The starting design is a 79-residue minibinder that lays its second and third helices, and the loop between them, against a bacterial DUF5615 domain-containing protein. All structures and binding outcomes here are computed predictions, not measurements.

Target sequence: MKVRFLLDENLSPRLKLAILRLNPHLDVLRVGESEAPALGTLDPDILIYLQSSQRILLTDNRKSMPQHLEAHWACGGFIWGLFWLRPKASLRELAENIILIWETTEAEEWKDQLIWIPLQ

Starting binder: LNLQAEIRQLEADSRRIKRALRRIGGRGARELEREIDRDRREFYAYVRSGIDDPEDQAQIALLIILLHRRKFKRIIESQ

Folding the sequences together gives this model.
Amino acid sequence: MKVRFLLDENLSPRLKLAILRLNPHLDVLRVGESEAPALGTLDPDILIYLQSSQRILLTDNRKSMPQHLEAHWACGGFIWGLFWLRPKASLRELAENIILIWETTEAEEWKDQLIWIPLQ
Amino acid sequence: LNLQAEIRQLEADSRRIKRALRRIGGRGARELEREIDRDRREFYAYVRSGIDDPEDQAQIALLIILLHRRKFKRIIESQ
């Protein structure tokens, strides 16, 4: 399956624009958009959404995720992956790497993984 | 969470799981062993960057620990 993405609300909205400028066929939403979880949605509901929508979460700051992920797994859930932004990465570097990941990998490869992006 | 405590747990888990994976063998076990080594390298590079507080770094260490345990459990169950 092609990779799909959800951007955390703390990430710049310009990242979505940069990705779609490079390739408008990518499926990218940001938390708070009308087809994405609303702002303030709690981690358990974010995890349910990520699994059902087949989206990788891009983030740099979800402190309570480990506890909620344990509960999610205990109910038989999984995640399509978690991409953590490397310190000092530019929007251009991130967008280019997201395009490369979309072009060269499938969603199943990232299941239940934590990956720092950009890839090295 | 305490960063040094989570690092100690990550290292202890990594040793224990890798020993078991070497006894199990096979492509899946080797892939998880490589993933464990990659995740540890990436985590320590992240810690050395100093960008986040130790408390936040400890949360990521715990996340890595839980991911490794989950994948190890799946390999054990497939035996």

From helix 2, binder Glu42 and Tyr46 rest against target Trp116, with Glu42 also pairing with target Arg86. Helix 3 begins with a salt bridge from Asp56 to target Lys63, then spreads leucines and isoleucines over target Pro66, Trp73, Trp84, Leu114 and Trp116. Further along, binder Arg70 and Lys71 engage target Asp112. Each mutant alters the best binder so far, which we call the baseline.

## Mutant 1

We evaluate Tyr46→Ile with Arg70→Leu, and this binder is predicted to bind far more weakly than the baseline. It has no reliable pose, so we can only read what is given up: the aromatic ring against target Trp116, and the arginine's salt bridge to target Asp112 and hydrogen bond to the Gly77 backbone. Neither mutation can be blamed individually.

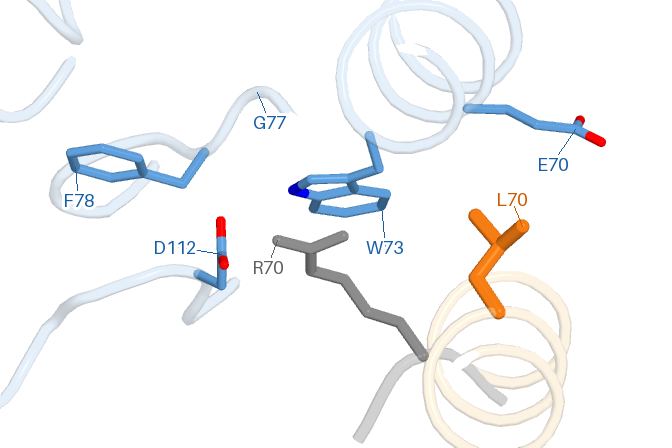
Arg70→Leu, with the old side chain gray, the new one orange, and target Glu70, Trp73, Gly77, Phe78 and Asp112 blue. These views use one predicted model apiece and draw its polar contacts as dashes; the discussion ignores those that don't recur across predictions.

## Mutant 2

Of the two, the baseline and the Leu67→Arg, Arg70→Leu variant, the better predicted binder is the variant, by far. On helix 3, Arg67 keeps the leucine's contacts with target Trp73, Asp112 and Leu114, reaches Gln113, and hydrogen bonds to the Asp112 backbone. Binder Leu70 gives up the old polar bonds but still lies against target Trp73.

Arginine plausibly suits position 67 because its aliphatic stem can pack while its tip donates a hydrogen bond, though the gain belongs to the pair. Both mutations enter the baseline.

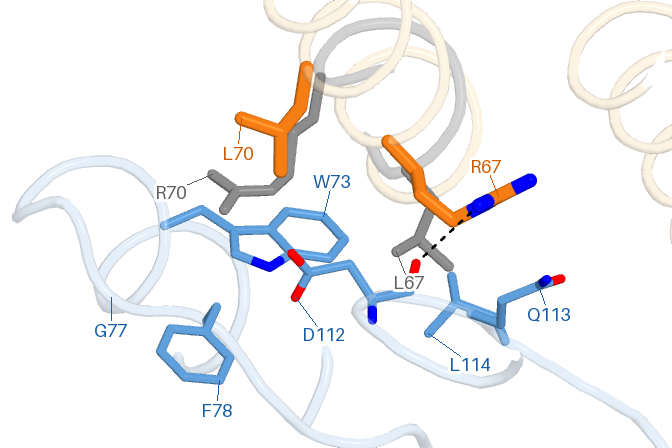
Leu67→Arg and Arg70→Leu beside target Trp73, Asp112, Gln113 and Leu114.

## Mutant 3

If Arg38→Met, Glu42→Leu and Leu70→Phe are engineered into this binder, the target is expected to find it a far looser partner. No dependable pose emerges. The helix 2 mutations remove the groups that hydrogen bond to target Gln113 and pair with Arg86, while phenylalanine adds bulk beside target Trp73. Any of these could contribute.

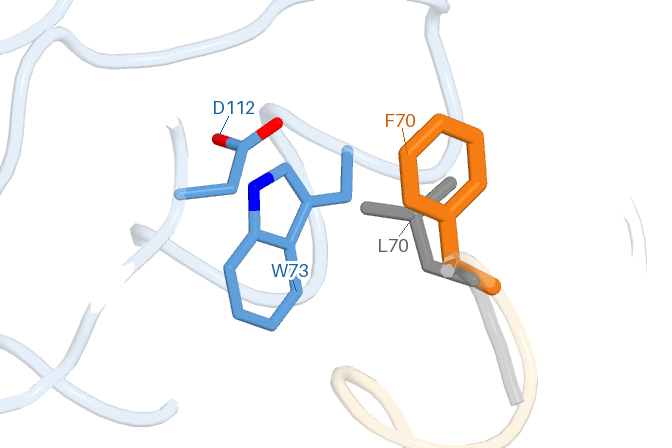
Leu70→Phe laid onto the earlier design's pose, with target Trp73 and Asp112.

## Mutant 4

Honestly, the Arg74→Lys mutant looks like a wash in the prediction. Binder Arg74, late in helix 3, forms a salt bridge with target Asp112 but also sits near the like charge of target Lys111. Lysine only grazes that aspartate, so perhaps an attraction and a repulsion disappear together. The baseline keeps arginine.

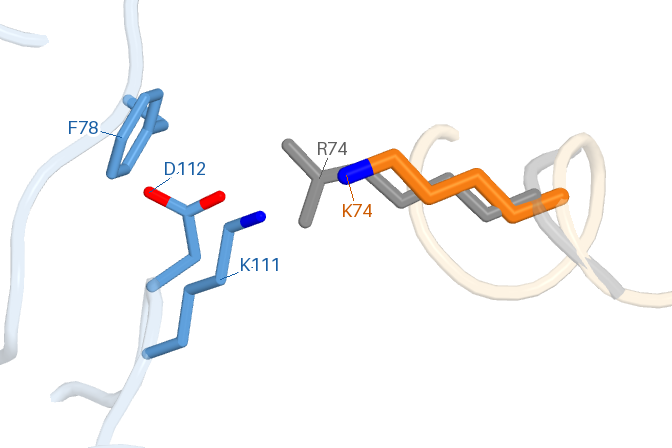
Arg74→Lys near target Phe78, Lys111 and Asp112.

## Mutant 5

Next to the baseline, the Tyr46→Asp, Gln59→Asn variant is modelled to bind far worse. Binder Tyr46 lies against target Arg62 and Trp116, and aspartate keeps both partners, with a salt bridge to the first and a hydrogen bond to the second. On helix 3, the shorter Asn59 touches target Pro66 instead of Gln67.

These reasonable-looking contacts do not explain the drop. The new polar bonds may fail to repay the loss of a ring and the cost of stripping water from a carboxylate.

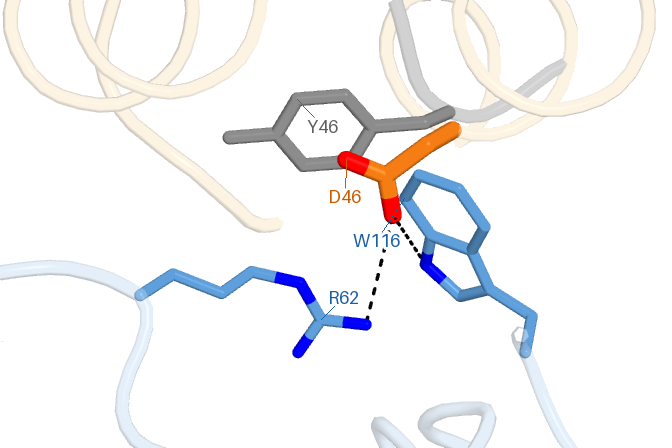
Tyr46→Asp with target Arg62 and Trp116.

## Mutant 6

For the Asp56→Glu, Leu63→Tyr variant, predicted affinity relative to the baseline falls sharply. The mutant cannot be placed with confidence. In the baseline, binder Leu63 nestles among target Pro66, Leu69, Glu70, Trp73, Trp84 and Leu114, where tyrosine may be too large. Lengthening the acid that pairs with target Lys63 could also be costly.

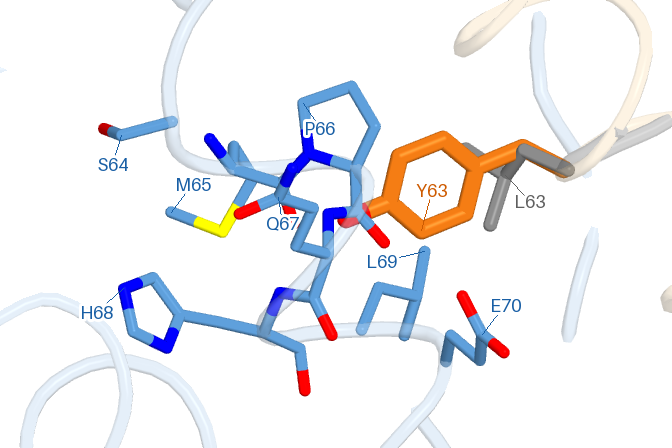
Leu63→Tyr laid onto the earlier design's pose, with target residues including Pro66, Leu69 and Glu70.

## Mutant 7

We evaluate Arg67→Trp, and the computed binding is far weaker than the baseline's. Tryptophan still meets target Trp73 and Asp112, but loses the backbone hydrogen bond and the contacts with target Gln113 and Leu114. As a lone mutation, it suggests that this site values arginine's flexible reach and polar tip over a broad, rigid ring.

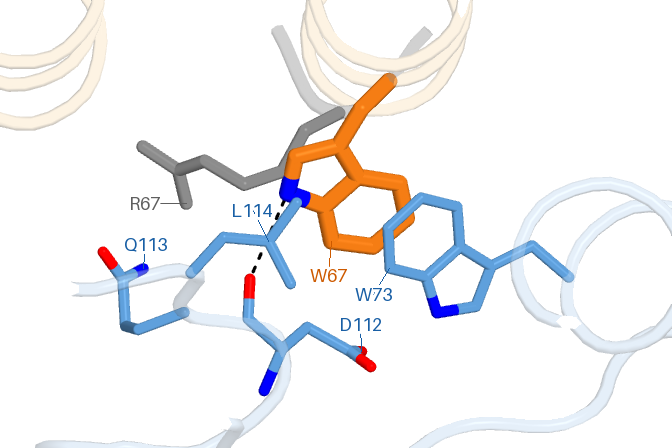
Arg67→Trp among target Trp73, Asp112, Gln113 and Leu114.

## Mutant 8

Between the baseline and the Asp52→Glu, Ile64→Leu, Leu66→Ser variant, the better predicted binder is the variant. In the binder's loop, Glu52 retains the salt bridge to target Arg62 and adds packing against it, while neighbouring Ile51 loses touch with that arginine. On helix 3, position 64 only brushes target Leu114 with either side chain, and the small Ser66 meets target Trp73 where leucine met target Glu70.

The contacts single out no cause. All three mutations are carried forward.

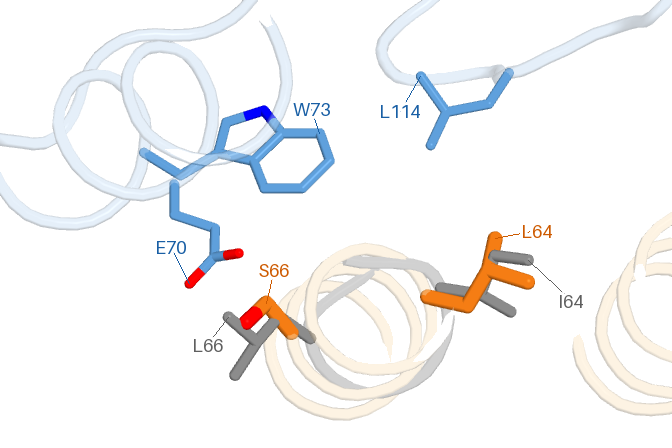
Leu66→Ser and Ile64→Leu with target Glu70, Trp73 and Leu114.

## Mutant 9

If Glu42→Arg, Ile60→Lys and Arg67→Ser are built in, the target is predicted to find this binder a much looser partner. There is no trustworthy pose, but each mutation is suspect. Binder position 42 would face target Arg86 with a like charge. Lysine puts a charge where Ile60 on helix 3 fits against target Arg62, Pro66 and Trp84, and Ser67 is probably too short to reach the target's Asp112 backbone.

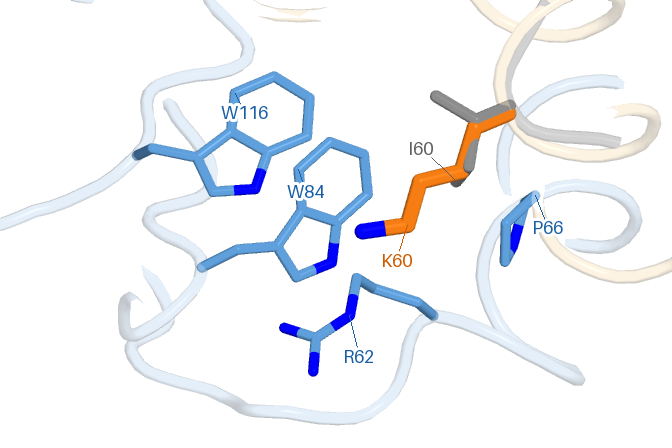
Ile60→Lys laid onto the earlier design's pose, with target Arg62, Pro66, Trp84 and Trp116.

## Mutant 10

Frankly, the Glu52→Leu mutant looks like a large step backward in predicted binding. Leucine cannot replace the glutamate's salt bridge to target Arg62, and this change alone leaves the binder without a convincing pose. The charge pair appears to be an important anchor for the loop.

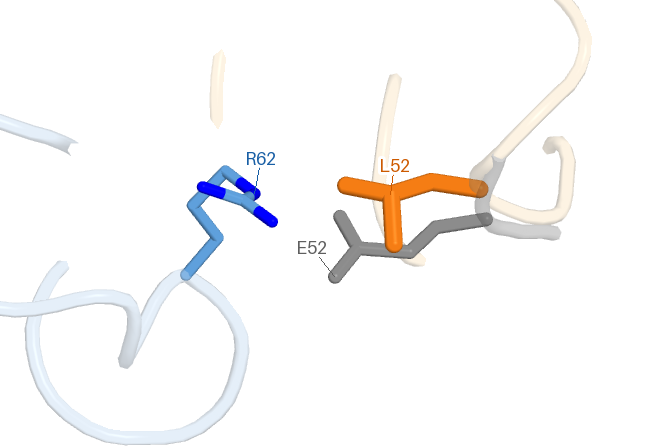
Glu52→Leu laid onto the earlier design's pose, beside target Arg62.

## Mutant 11

Compared with the baseline, the Glu35→Ser, Leu70→Asn variant is expected to bind far worse. On helix 2, serine loses the glutamate's hydrogen bond to target Gln113. Binder Asn70 makes no lasting contact where leucine covered target Trp73. Binder Ser66 also leaves that ring, and Tyr46 leaves target Trp116. Poorer packing on both tryptophans is a plausible cause, though we cannot apportion it between the mutations.

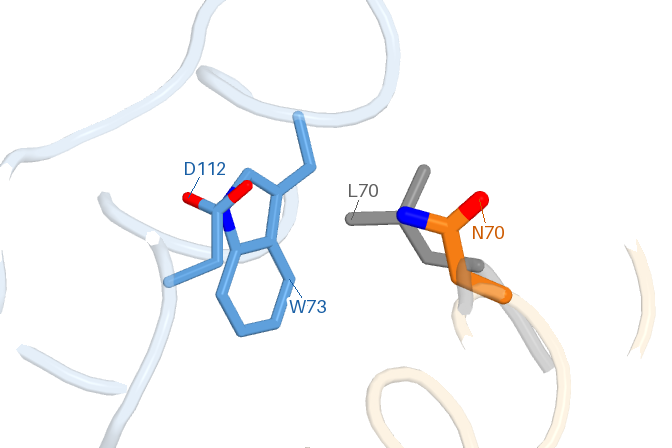
Leu70→Asn with target Trp73 and Asp112.

## Mutant 12

For the Arg38→Met, Asp56→Ala variant, computed affinity falls relative to the baseline. Methionine keeps neither the arginine's hydrogen bond to target Gln113 nor its contact with Ile115, and alanine gives up the salt bridge to target Lys63. Binder Arg67 picks up a hydrogen bond to target Gln113, apparently without making up the difference.

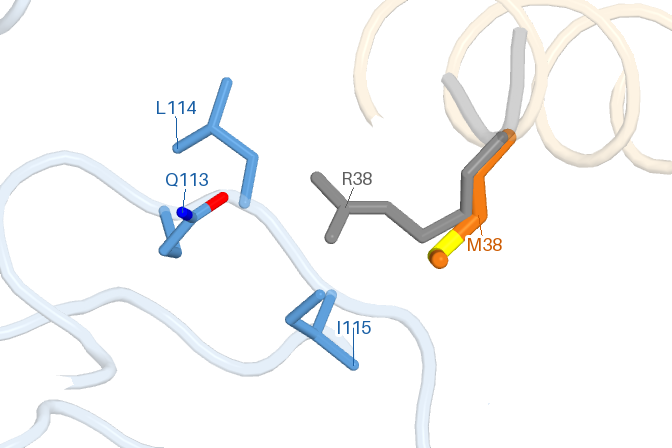
Arg38→Met beside target Gln113, Leu114 and Ile115.

## Mutant 13

We evaluate Glu52→Gln with Asp56→Arg, and this binder is modelled to bind much more weakly than the baseline. Its placement is uncertain. The original acids pair with target Arg62 and Lys63, so neutralizing one and reversing the other probably turns attraction to this basic loop into repulsion.

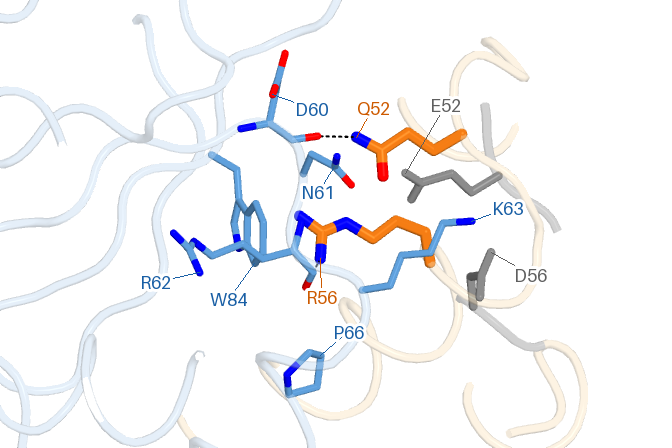
Asp56→Arg and Glu52→Gln with target residues including Arg62, Lys63, Pro66 and Trp84.

## Mutant 14

Of the baseline and the Glu35→Gln, Glu52→Tyr variant, the better predicted binder is the baseline, by a wide margin. The variant finds no reliable pose. Glutamine could in principle still hydrogen bond to target Gln113, whereas tyrosine cannot form a salt bridge with target Arg62. That echoes the leucine result at binder position 52, although Gln35 may share the blame.

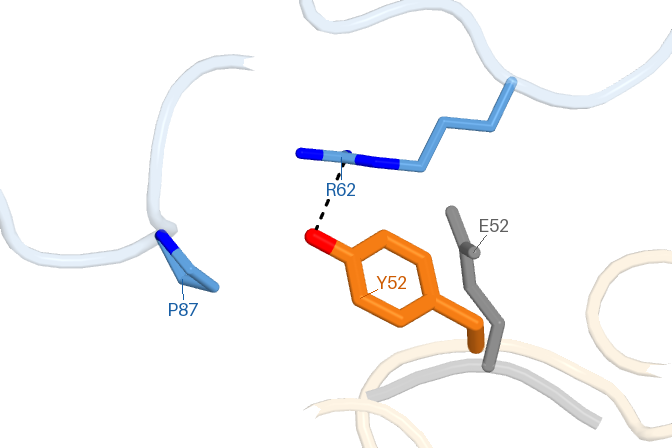
Glu52→Tyr near target Arg62 and Pro87.

## Mutant 15

With Arg38→Thr and Arg74→Glu engineered in, the binder is expected to be a far looser partner for the target. Threonine loses hold of target Gln113 and Ile115. Binder Glu74 ends the like-charge pairing with target Lys111 but creates another with target Asp112, previously a salt bridge partner. New hydrogen bonds from binder Ser66 and Arg67 seem insufficient to compensate.

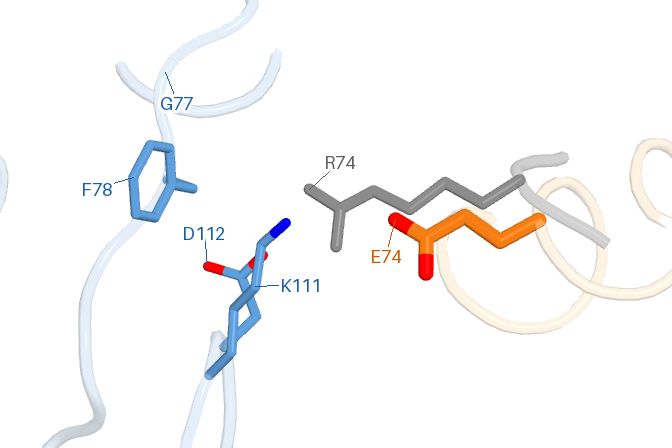
Arg74→Glu with target Gly77, Phe78, Lys111 and Asp112.

## Mutant 16

Honestly, the Glu52→Asp mutant looks like an improvement in predicted binding. Restoring the starting aspartate preserves the salt bridge to target Arg62. Binder Ile51 regains its contact with that arginine while Ile60 loses its own, so the shorter acid may let the loop settle more comfortably.

Asp52 joins the baseline. This also implies that the gain in mutant 8 comes from Ile64→Leu, Leu66→Ser or both.

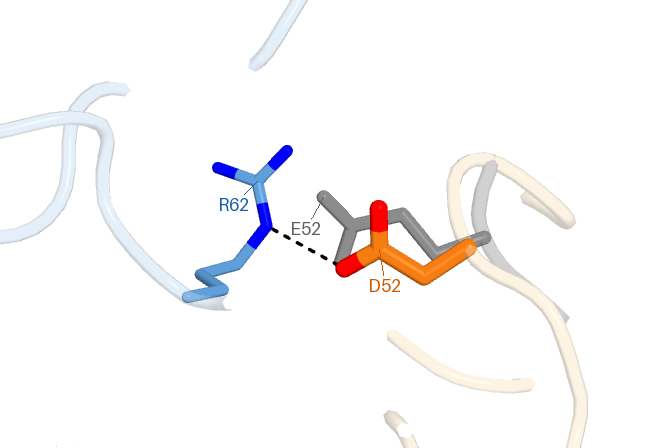
Glu52→Asp beside target Arg62.

## Mutant 17

Next to the baseline, the Asp53→Leu, Asp56→Glu, Gln59→Phe variant is predicted to bind far worse. The binder's loop loses an acid that only skims target Lys63, while Glu56 maintains the salt bridge to it. Phe59 still touches target Gln67, but lacks the glutamine's contact with target Pro66 and hydrogen bond to Glu70. Those losses, or the reduced negative charge near the target's basic loop, might account for the result.

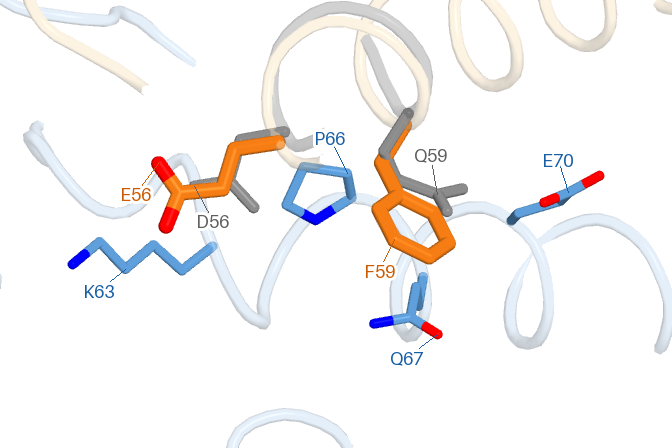
Gln59→Phe and Asp56→Glu with target Lys63, Pro66, Gln67 and Glu70.

## Mutant 18

For the Tyr46→Met, Arg67→Phe, Lys71→Leu variant, modelled affinity drops far below the baseline's. No pose is firm enough to inspect. Methionine removes the ring against target Arg62 and Trp116, and phenylalanine's side chain cannot hydrogen bond to the target's Asp112 backbone. Binder Lys71 has only glancing contact with target Lys111 and Gln113, making the other two mutations likelier causes.

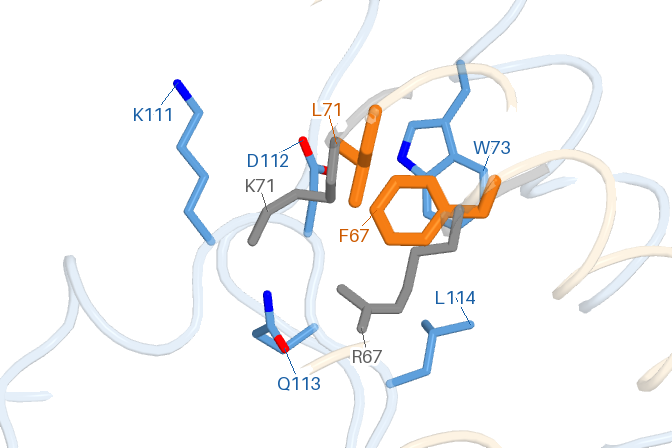
Arg67→Phe and Lys71→Leu with target Trp73, Lys111, Asp112, Gln113 and Leu114.

## The best design and what the target wants

The best design overall is mutant 16: LNLQAEIRQLEADSRRIKRALRRIGGRGARELEREIDRDRREFYAYVRSGIDDPEDQAQIALLLISRHRLKFKRIIESQ

It carries Ile64→Leu, Leu66→Ser, Leu67→Arg and Arg70→Leu, and is predicted to bind far better than the start, with a confidently modelled interface.

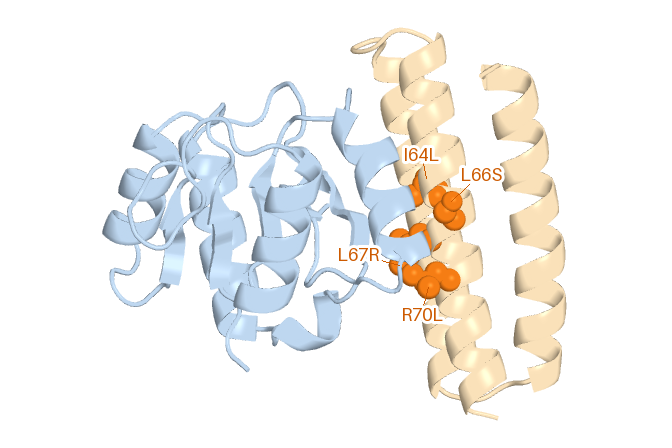
The final complex, with the target pale blue, the binder pale orange and side chains that differ from the start as orange spheres.

The predictions favor acids facing the target's basic residues: binder Glu42 at target Arg86, Asp52 at Arg62 and Asp56 at Lys63. The evidence is cleanest at binder position 52, where aspartate beats glutamate and leucine does far worse. On helix 2, they favor keeping aromatic Tyr46 against target Arg62 and Trp116, and the long polar Glu35 and Arg38 at target Gln113, though these positions are tested only in combinations.

Along helix 3, they favor aliphatic Ile60, Leu63 and Leu70 over the surface formed by target Pro66, Trp73, Trp84 and Leu114, accompanied by polar Gln59 and the Leu64 and Ser66 pair. Binder position 67 does best with arginine, which both packs and bonds to the target's Asp112 backbone, while position 74 accepts arginine or lysine.

They argue against an aromatic ring at binder position 67 and against losing the acid at 52. With less certainty, they also disfavor extra bulk at 63, an acid at 74, and positive charges facing target Arg62, Lys63 or Arg86.